# Shaping a minibinder against the Vsr endonuclease

The target is Vsr from Acidisoma cellulosilyticum, an endonuclease of DNA mismatch repair. The site is a surface of helices and loops that mixes aromatic side chains with charged ones, and the binder is a 64-residue helical protein.

Target sequence: MAAIRTGNTKPELAVRRALHARGFRYRLHVKALPGTPDLVMPGRRVAVFVHGCFWHGCLKCDRGIRRPKENAEFWAKKLTQNQARDSRNVVDLQALGWRVVTFWECDTRSKEKLESAIDGLQTFVRV

Starting binder: PFAGLTPYQFYKALEEYFVAKEIGLENDPNLPPEERRAYRAVRAAHEAGMSAEEMVEAFEELEQ

Structure prediction before any mutation:
Amino acid sequence: MAAIRTGNTKPELAVRRALHARGFRYRLHVKALPGTPDLVMPGRRVAVFVHGCFWHGCLKCDRGIRRPKENAEFWAKKLTQNQARDSRNVVDLQALGWRVVTFWECDTRSKEKLESAIDGLQTFVRV
Amino acid sequence: PFAGLTPYQFYKALEEYFVAKEIGLENDPNLPPEERRAYRAVRAAHEAGMSAEEMVEAFEELEQ
Repeated sequence: MAAIRTGNTKPELAVRRALHARGFRYRLHVKALPGTPDLVMPGRRVAVFVHGCFWHGCLKCDRGIRRPKENAEFWAKKLTQNQARDSRNVVDLQALGWRVVTFWECDTRSKEKLESAIDGLQTFVRV
Repeated sequence: PFAGLTPYQFYKALEEYFVAKEIGLENDPNLPPEERRAYRAVRAAHEAGMSAEEMVEAFEELEQ
């Protein structure tokens, strides 16, 4: 699905800017890796995905939890397909020795949430 | 109808048109011009009778 190849999304840019401001170094959209992670930190073997909450099924916010009635079967099929692909990508990346971190769109909606999410990553990977 | 849209613009507009409005979440009123144009393209296609599935099929054919 074209949505899985939508690099440079608004939430992705927010995460990239926040990481850059903290001095993280990363590469973008490495196609050789399963799922083409939105960014990677090769020296730390960390792969990062930034997921749209609706399209990937975030469990924390209304965009991820609530489902529309119009075209309900289509939306359910797309969600199932996306989640299955996400799981396979995580498994495949871990099998290659990568650690996987996921940011959700809702984590980027306020400065406080974004800073908290980046603090968690920073602790995980050591600056 | 979707020519010139990036995948992100198209899928976000599809989400905003069919989903966010229906579940009571309003879209950002300060959307960039390209995101507003994408939203209008999806709305126009829906008003012309296209389902969400048909719109995705049409967009994905453009991306080939």

All structures and binding outcomes here come from computational prediction, with nothing measured. Each round makes one substitution in the current lead, the best design so far, and compares the variant with it.

At the start, the binder's helix 1 runs past the target's F54, W55 and R63 toward the target loop containing R66 and P68. The binder's helix 3 faces the target's N71, F74 and W75.

## Along helix 1

Round 1 makes E15D, and predicted binding is far weaker. In the lead, the binder's E15 lies against the target's F54 and forms a salt bridge with its R63. The variant yields no reliable bound structure. Aspartate keeps the charge but is a carbon shorter, so this position probably depends on reach as well as charge.

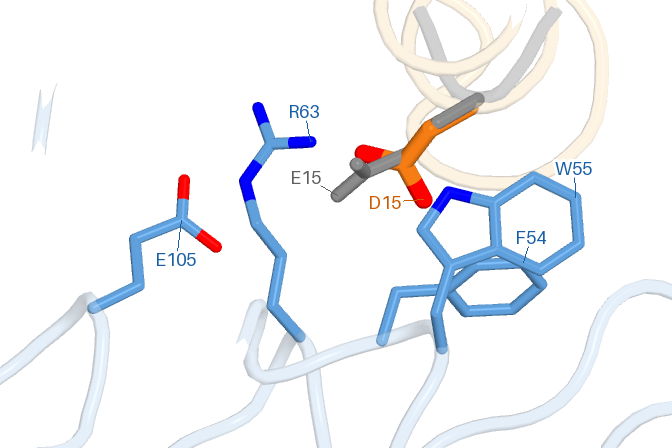
E15D overlaid on the lead's pose near the target's F54, W55, R63 and E105, with the old side chain gray, the new one orange and target residues blue. Each close-up shows one of several predicted models, with close polar atoms joined by dashes; a bond that most other predictions lack is treated as absent in the text.

With P7D in round 2, predicted binding is essentially unchanged. The binder's proline rests on the target's T6, which the aspartate only grazes, and the binder's Y11 loses its contact with the target's M1. These peripheral contacts seem to contribute little, and the lead keeps P7.

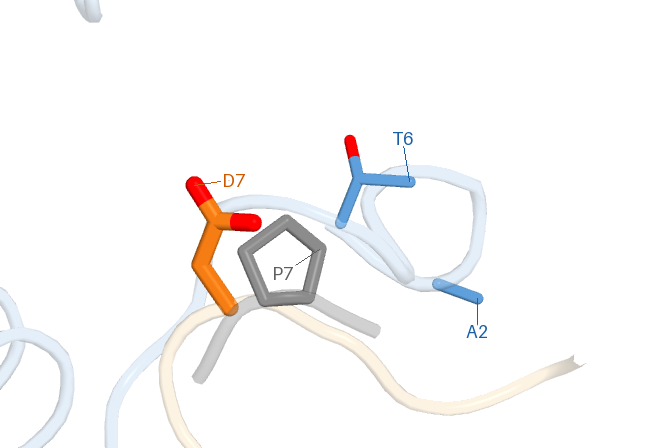
P7D beside the target's A2 and T6.

Round 3 brings I23M, which scores level with the lead. Isoleucine contacts the target's R66, and the longer, more flexible methionine reaches R67 too. Extra contact with a likely exposed arginine need not add binding energy, and I23 stays.

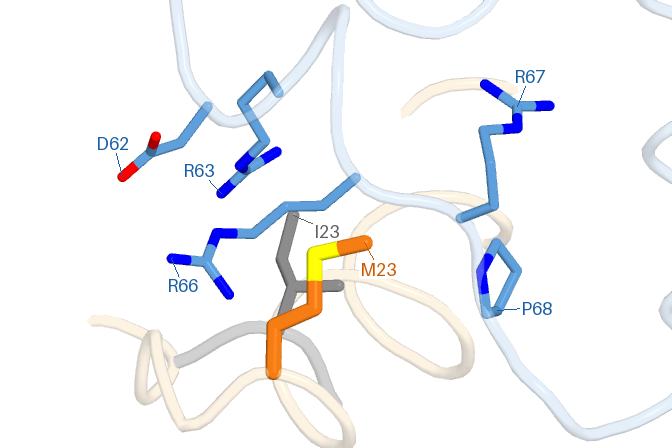
I23M with the target's R63, R66, R67 and P68.

V19I, in round 4, gives a better predicted binder. Valine sits against the target's F54 and P68; isoleucine keeps F54 and trades P68 for R63 and R66. Its additional carbon plausibly fills the space between the aromatic ring and the nonpolar stems of the arginines. The V19I design becomes the current lead.

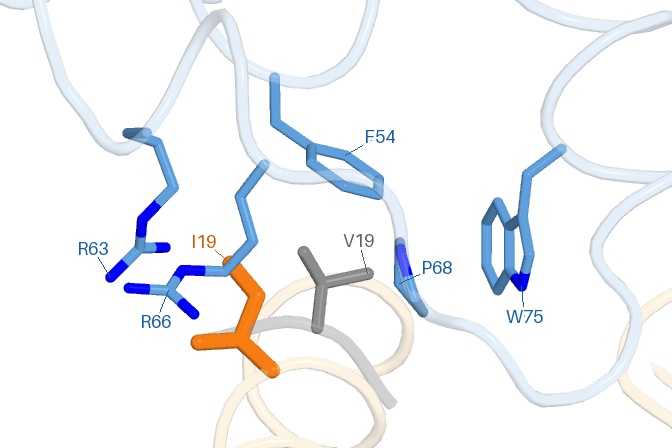
V19I among the target's F54, R63, R66 and P68.

Round 5 introduces E22I, and the variant is predicted to bind much worse. The binder's glutamate lies along the target's K69 and hydrogen-bonds to its backbone. An isoleucine side chain cannot make that bond, which may be part of why no dependable complex emerges. E22 is retained.

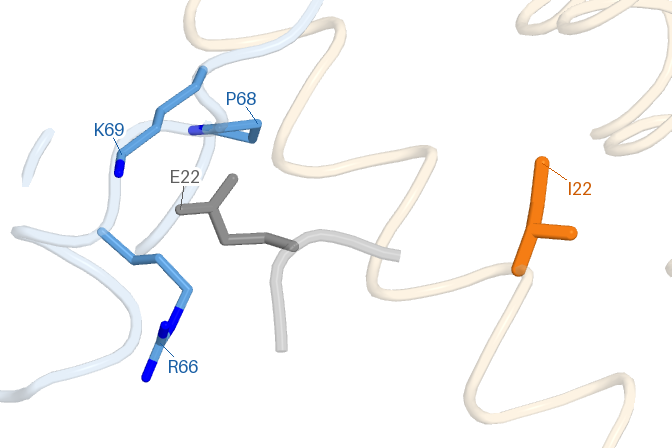
E22I overlaid on the lead's pose near the target's R66, P68 and K69.

## Helix 3 and the middle of helix 1

In round 6, E53W scores far below the lead. Both the glutamate and the tryptophan touch the target's F74, but elsewhere the binder's P7 loses the target's I4 and T6, and the binder's F18 loses P68. The large ring gains no new partner and may disturb how the rest of the binder sits.

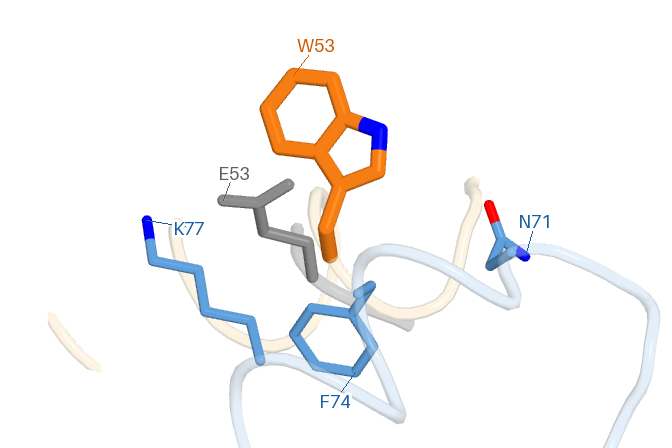
E53W beside the target's N71, F74 and K77.

Round 7 puts E53V at the same position, with no appreciable change in predicted binding. Valine touches the target's N71 as well as F74, and the binder shifts. Its E15 gains a hydrogen bond to the target's W55 but stops packing against R63, while its P7 leaves I4 and T6. Since P7 loses those contacts with tryptophan too, bulk at position 53 is the likelier explanation for the previous round. The lead keeps E53.

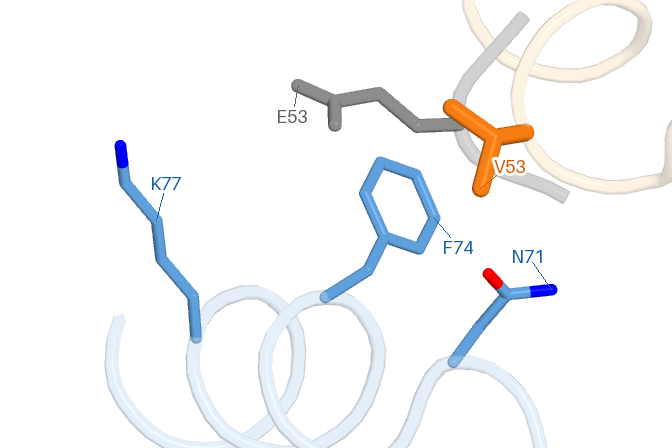
E53V beside the target's N71, F74 and K77.

I19E follows in round 8 and is computed to be strongly unfavorable. The lead's isoleucine nestles among the target's F54, R63 and R66, whereas the glutamate variant has no trustworthy placement. Nearby arginines might seem to invite an acid, but this spot appears to need nonpolar packing, and partly burying a carboxylate is costly.

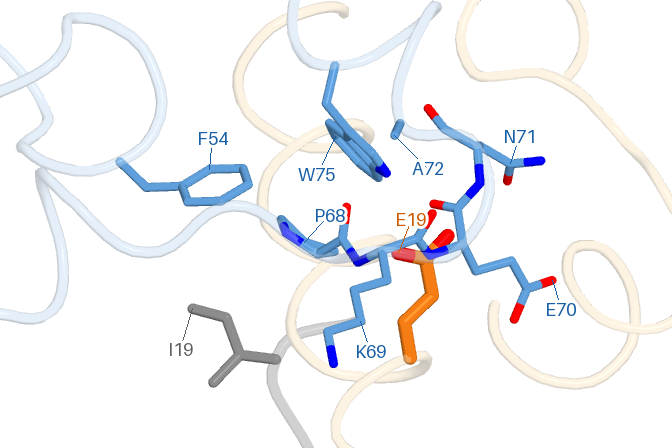
I19E overlaid on the lead's pose, with the target's F54, P68, K69, E70 and W75.

Round 9 makes A52P, and predicted binding is stronger. Like alanine, proline contacts the target's N71, F74 and W75, although the hydrogen bond from the binder's backbone to N71 disappears. The binder's F18 and H46 also stop packing against the target's E70. The contacts alone do not explain the gain; the ring may fit the aromatics more snugly or stiffen the start of helix 3, where proline is often tolerated. The current lead now carries V19I + A52P.

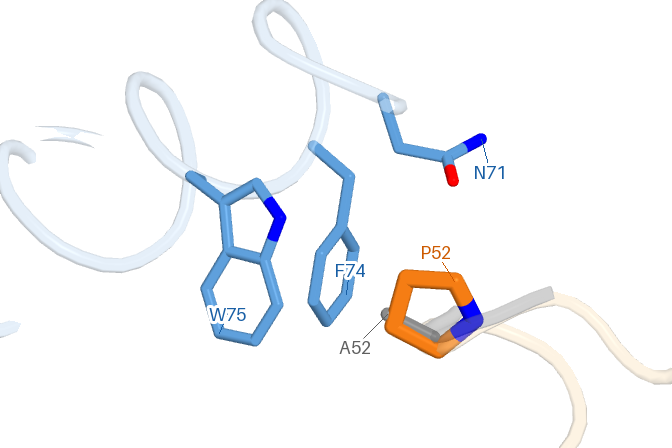
A52P against the target's N71, F74 and W75.

## The N-terminal half of helix 1

Y11V, in round 10, is a poorer predicted binder. The binder's tyrosine touches the target's I4 and W55, and its backbone hydrogen-bonds to W55. Valine keeps only the packing on W55. The binder moves, its I19 losing the target's R63 while its E60 gains a salt bridge to K78. A small branched residue probably cannot replace the ring's broad surface, so Y11 stays.

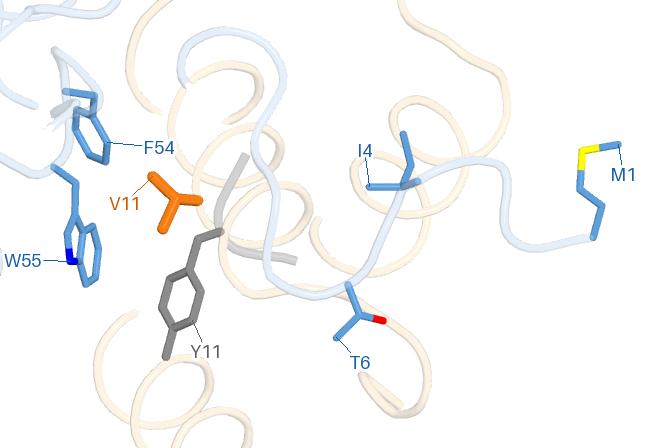
Y11V near the target's M1, I4, F54 and W55.

Round 11 introduces L14F, which is predicted to bind far worse. Both side chains contact the target's W55 and W75, but with phenylalanine the binder is displaced. Its F18 loses the target's W75, its I19 loses R63 and its Y8 loses T9. New links from the binder's E53 to N71 and E60 to K78 do not compensate. The space beside the tryptophans seems sized for leucine, which remains.

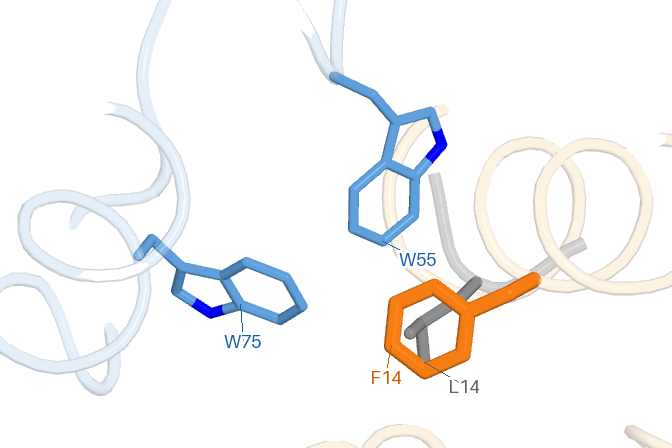
L14F with the target's W55 and W75.

For P7R in round 12, predicted binding stays about the same. Proline touches the target's T6, while arginine finds no lasting partner. With an acid and a base both making little difference, position 7 looks largely dispensable to the interface, and P7 is left in place.

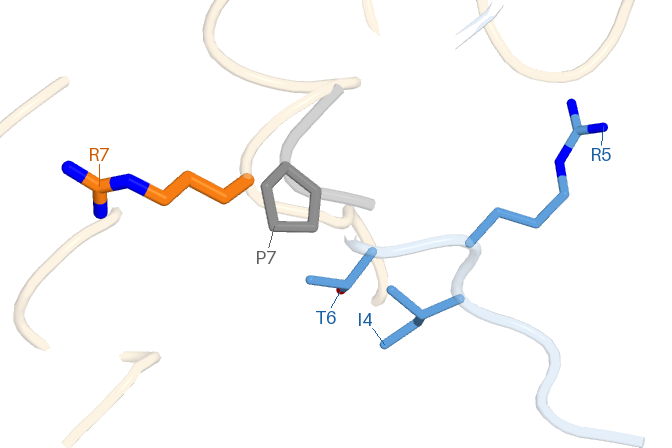
P7R near the target's I4, R5 and T6.

Round 13 makes Y8S, and the variant scores above the lead. Tyrosine lies against the target's T9 and K10, whereas serine only brushes G7. Elsewhere, the binder's E60 forms a salt bridge with the target's K78. That bridge also appears with Y11V and L14F, so it is no guarantee of improvement. Removing a bulky ring at the edge may let the rest of the binder settle better. The current lead becomes Y8S + V19I + A52P.

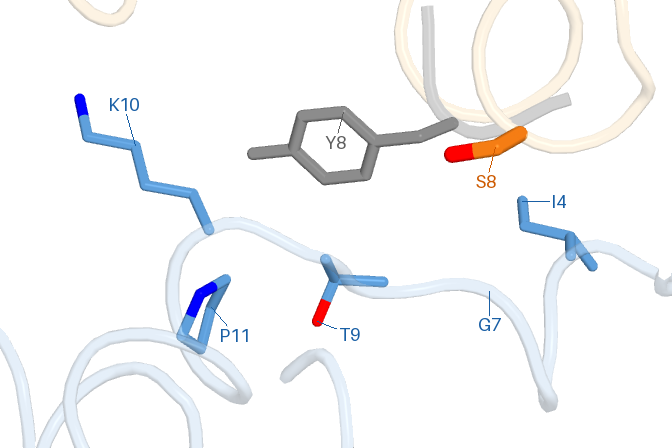
Y8S near the target's G7, T9, K10 and P11.

## From the center of helix 1 into the adjoining loop

With E15Y in round 14, predicted binding is much weaker. The binder's glutamate contacts the target's F54 and W55 and pairs with R63. Tyrosine touches F54 and R63 but cannot form the salt bridge. As the binder shifts, its Y11 loses the backbone hydrogen bond to W55, and its K12 loses a salt bridge to the target's E105. Together with E15D, this suggests that both the charge and the length of glutamate matter, despite the like charge of E105 nearby. E15 is kept.

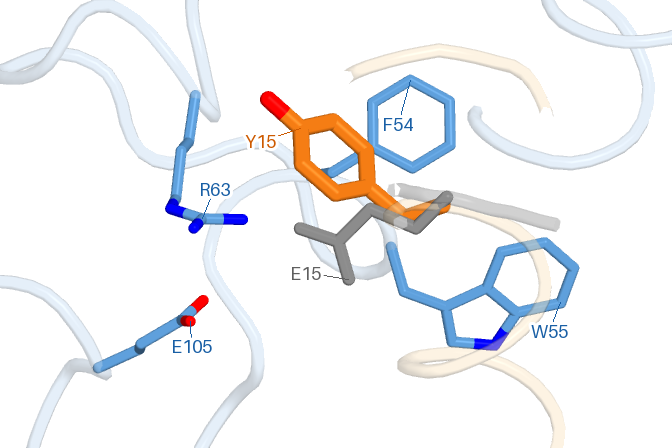
E15Y among the target's F54, W55, R63 and E105.

I19A, in round 15, is a far poorer predicted binder. Isoleucine presses on the target's F54 and R63, and with alanine no convincing complex is found. A lone methyl group presumably leaves that space unfilled. The order from alanine through valine to isoleucine, with glutamate also faring badly, points to a need for enough nonpolar volume. I19 stays.

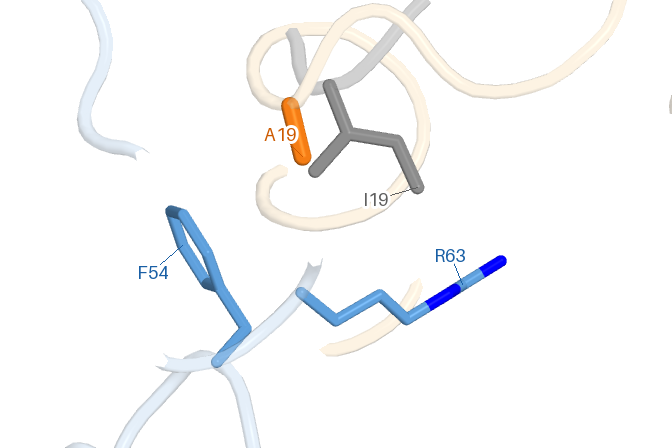
I19A overlaid on the lead's pose beside the target's F54 and R63.

Round 16 makes E26Q, which is computed to be unfavorable. The backbone of the binder's E26, in the loop after helix 1, hydrogen-bonds to the target's R63, while glutamine holds no consistent contact. Either residue could supply that backbone, so the cause is unclear. The negative charge may help draw the loop toward this basic region, and the lead retains E26.

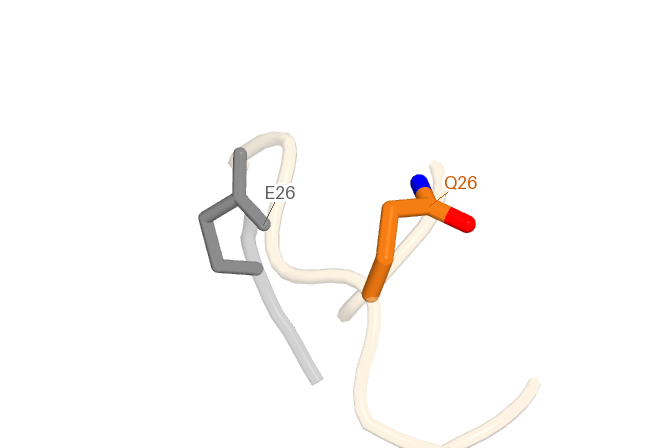
E26Q, with the old binder overlaid on the new pose and no target residue near enough to draw.

In round 17, E22H scores far below the lead. The binder's glutamate now lies against the target's P68 and E70, close to the like charge of E70. Histidine removes that charge but keeps no stable contact. The binder shifts, its I19 moving from the target's R63 toward R66 and P68, and its I23 losing both packing and a backbone hydrogen bond with R66. As with E22I, the result suggests that a flexible, polar glutamate helps position the binder against this target loop. E22 stays.

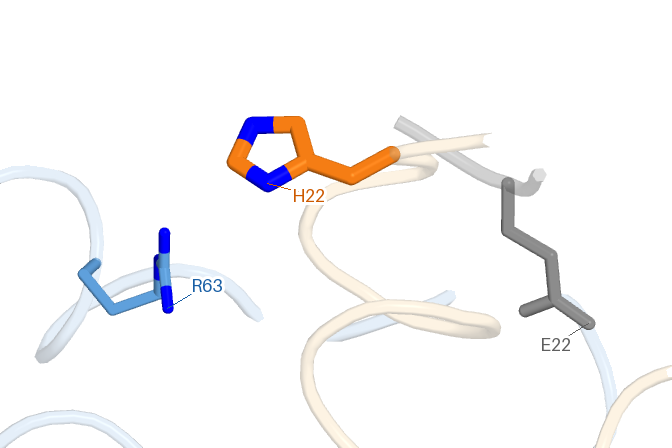
E22H, with the old binder overlaid on the new pose and the target's R63 drawn.

## The whole interface

The best design carries Y8S + V19I + A52P. It is predicted to bind far better than the starting design, and its interface is modelled with confidence.

Final binder: PFAGLTPSQFYKALEEYFIAKEIGLENDPNLPPEERRAYRAVRAAHEAGMSPEEMVEAFEELEQ

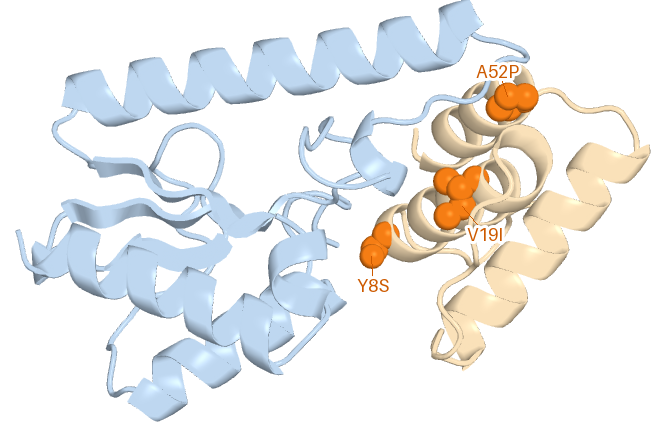
The final complex, with the target pale blue, the binder pale orange and the side chains that differ from the start as orange spheres.

The predictions favor a closely fitted nonpolar core on the target's aromatic residues. The binder's Y11 supplies a ring against W55, its L14 a medium-sized aliphatic chain against W55 and W75, and its I19 a branched one against F54 and R63. On helix 3, the binder's P52 suits the patch formed by N71, F74 and W75. Its F18 and V56 also touch the aromatics, though neither is varied here.

Around this core, the predictions favor glutamate at binder positions 15, 22 and 26, with E15 reaching the target's R63. The final model also pairs the binder's K12 with the target's E105, E16 with R63, D28 with K10 and E60 with K78, although these binder residues go untested. At the edges, binder position 8 does better with a small serine than with tyrosine, position 7 tolerates either charge, position 23 accepts methionine and position 53 accepts valine.

The changes to avoid, by these predictions, are aromatic bulk at binder positions 14, 15 and 53, a shorter acid at 15, a small branched residue at 11, a tiny or acidic one at 19, and loss of the glutamate at 22 or 26.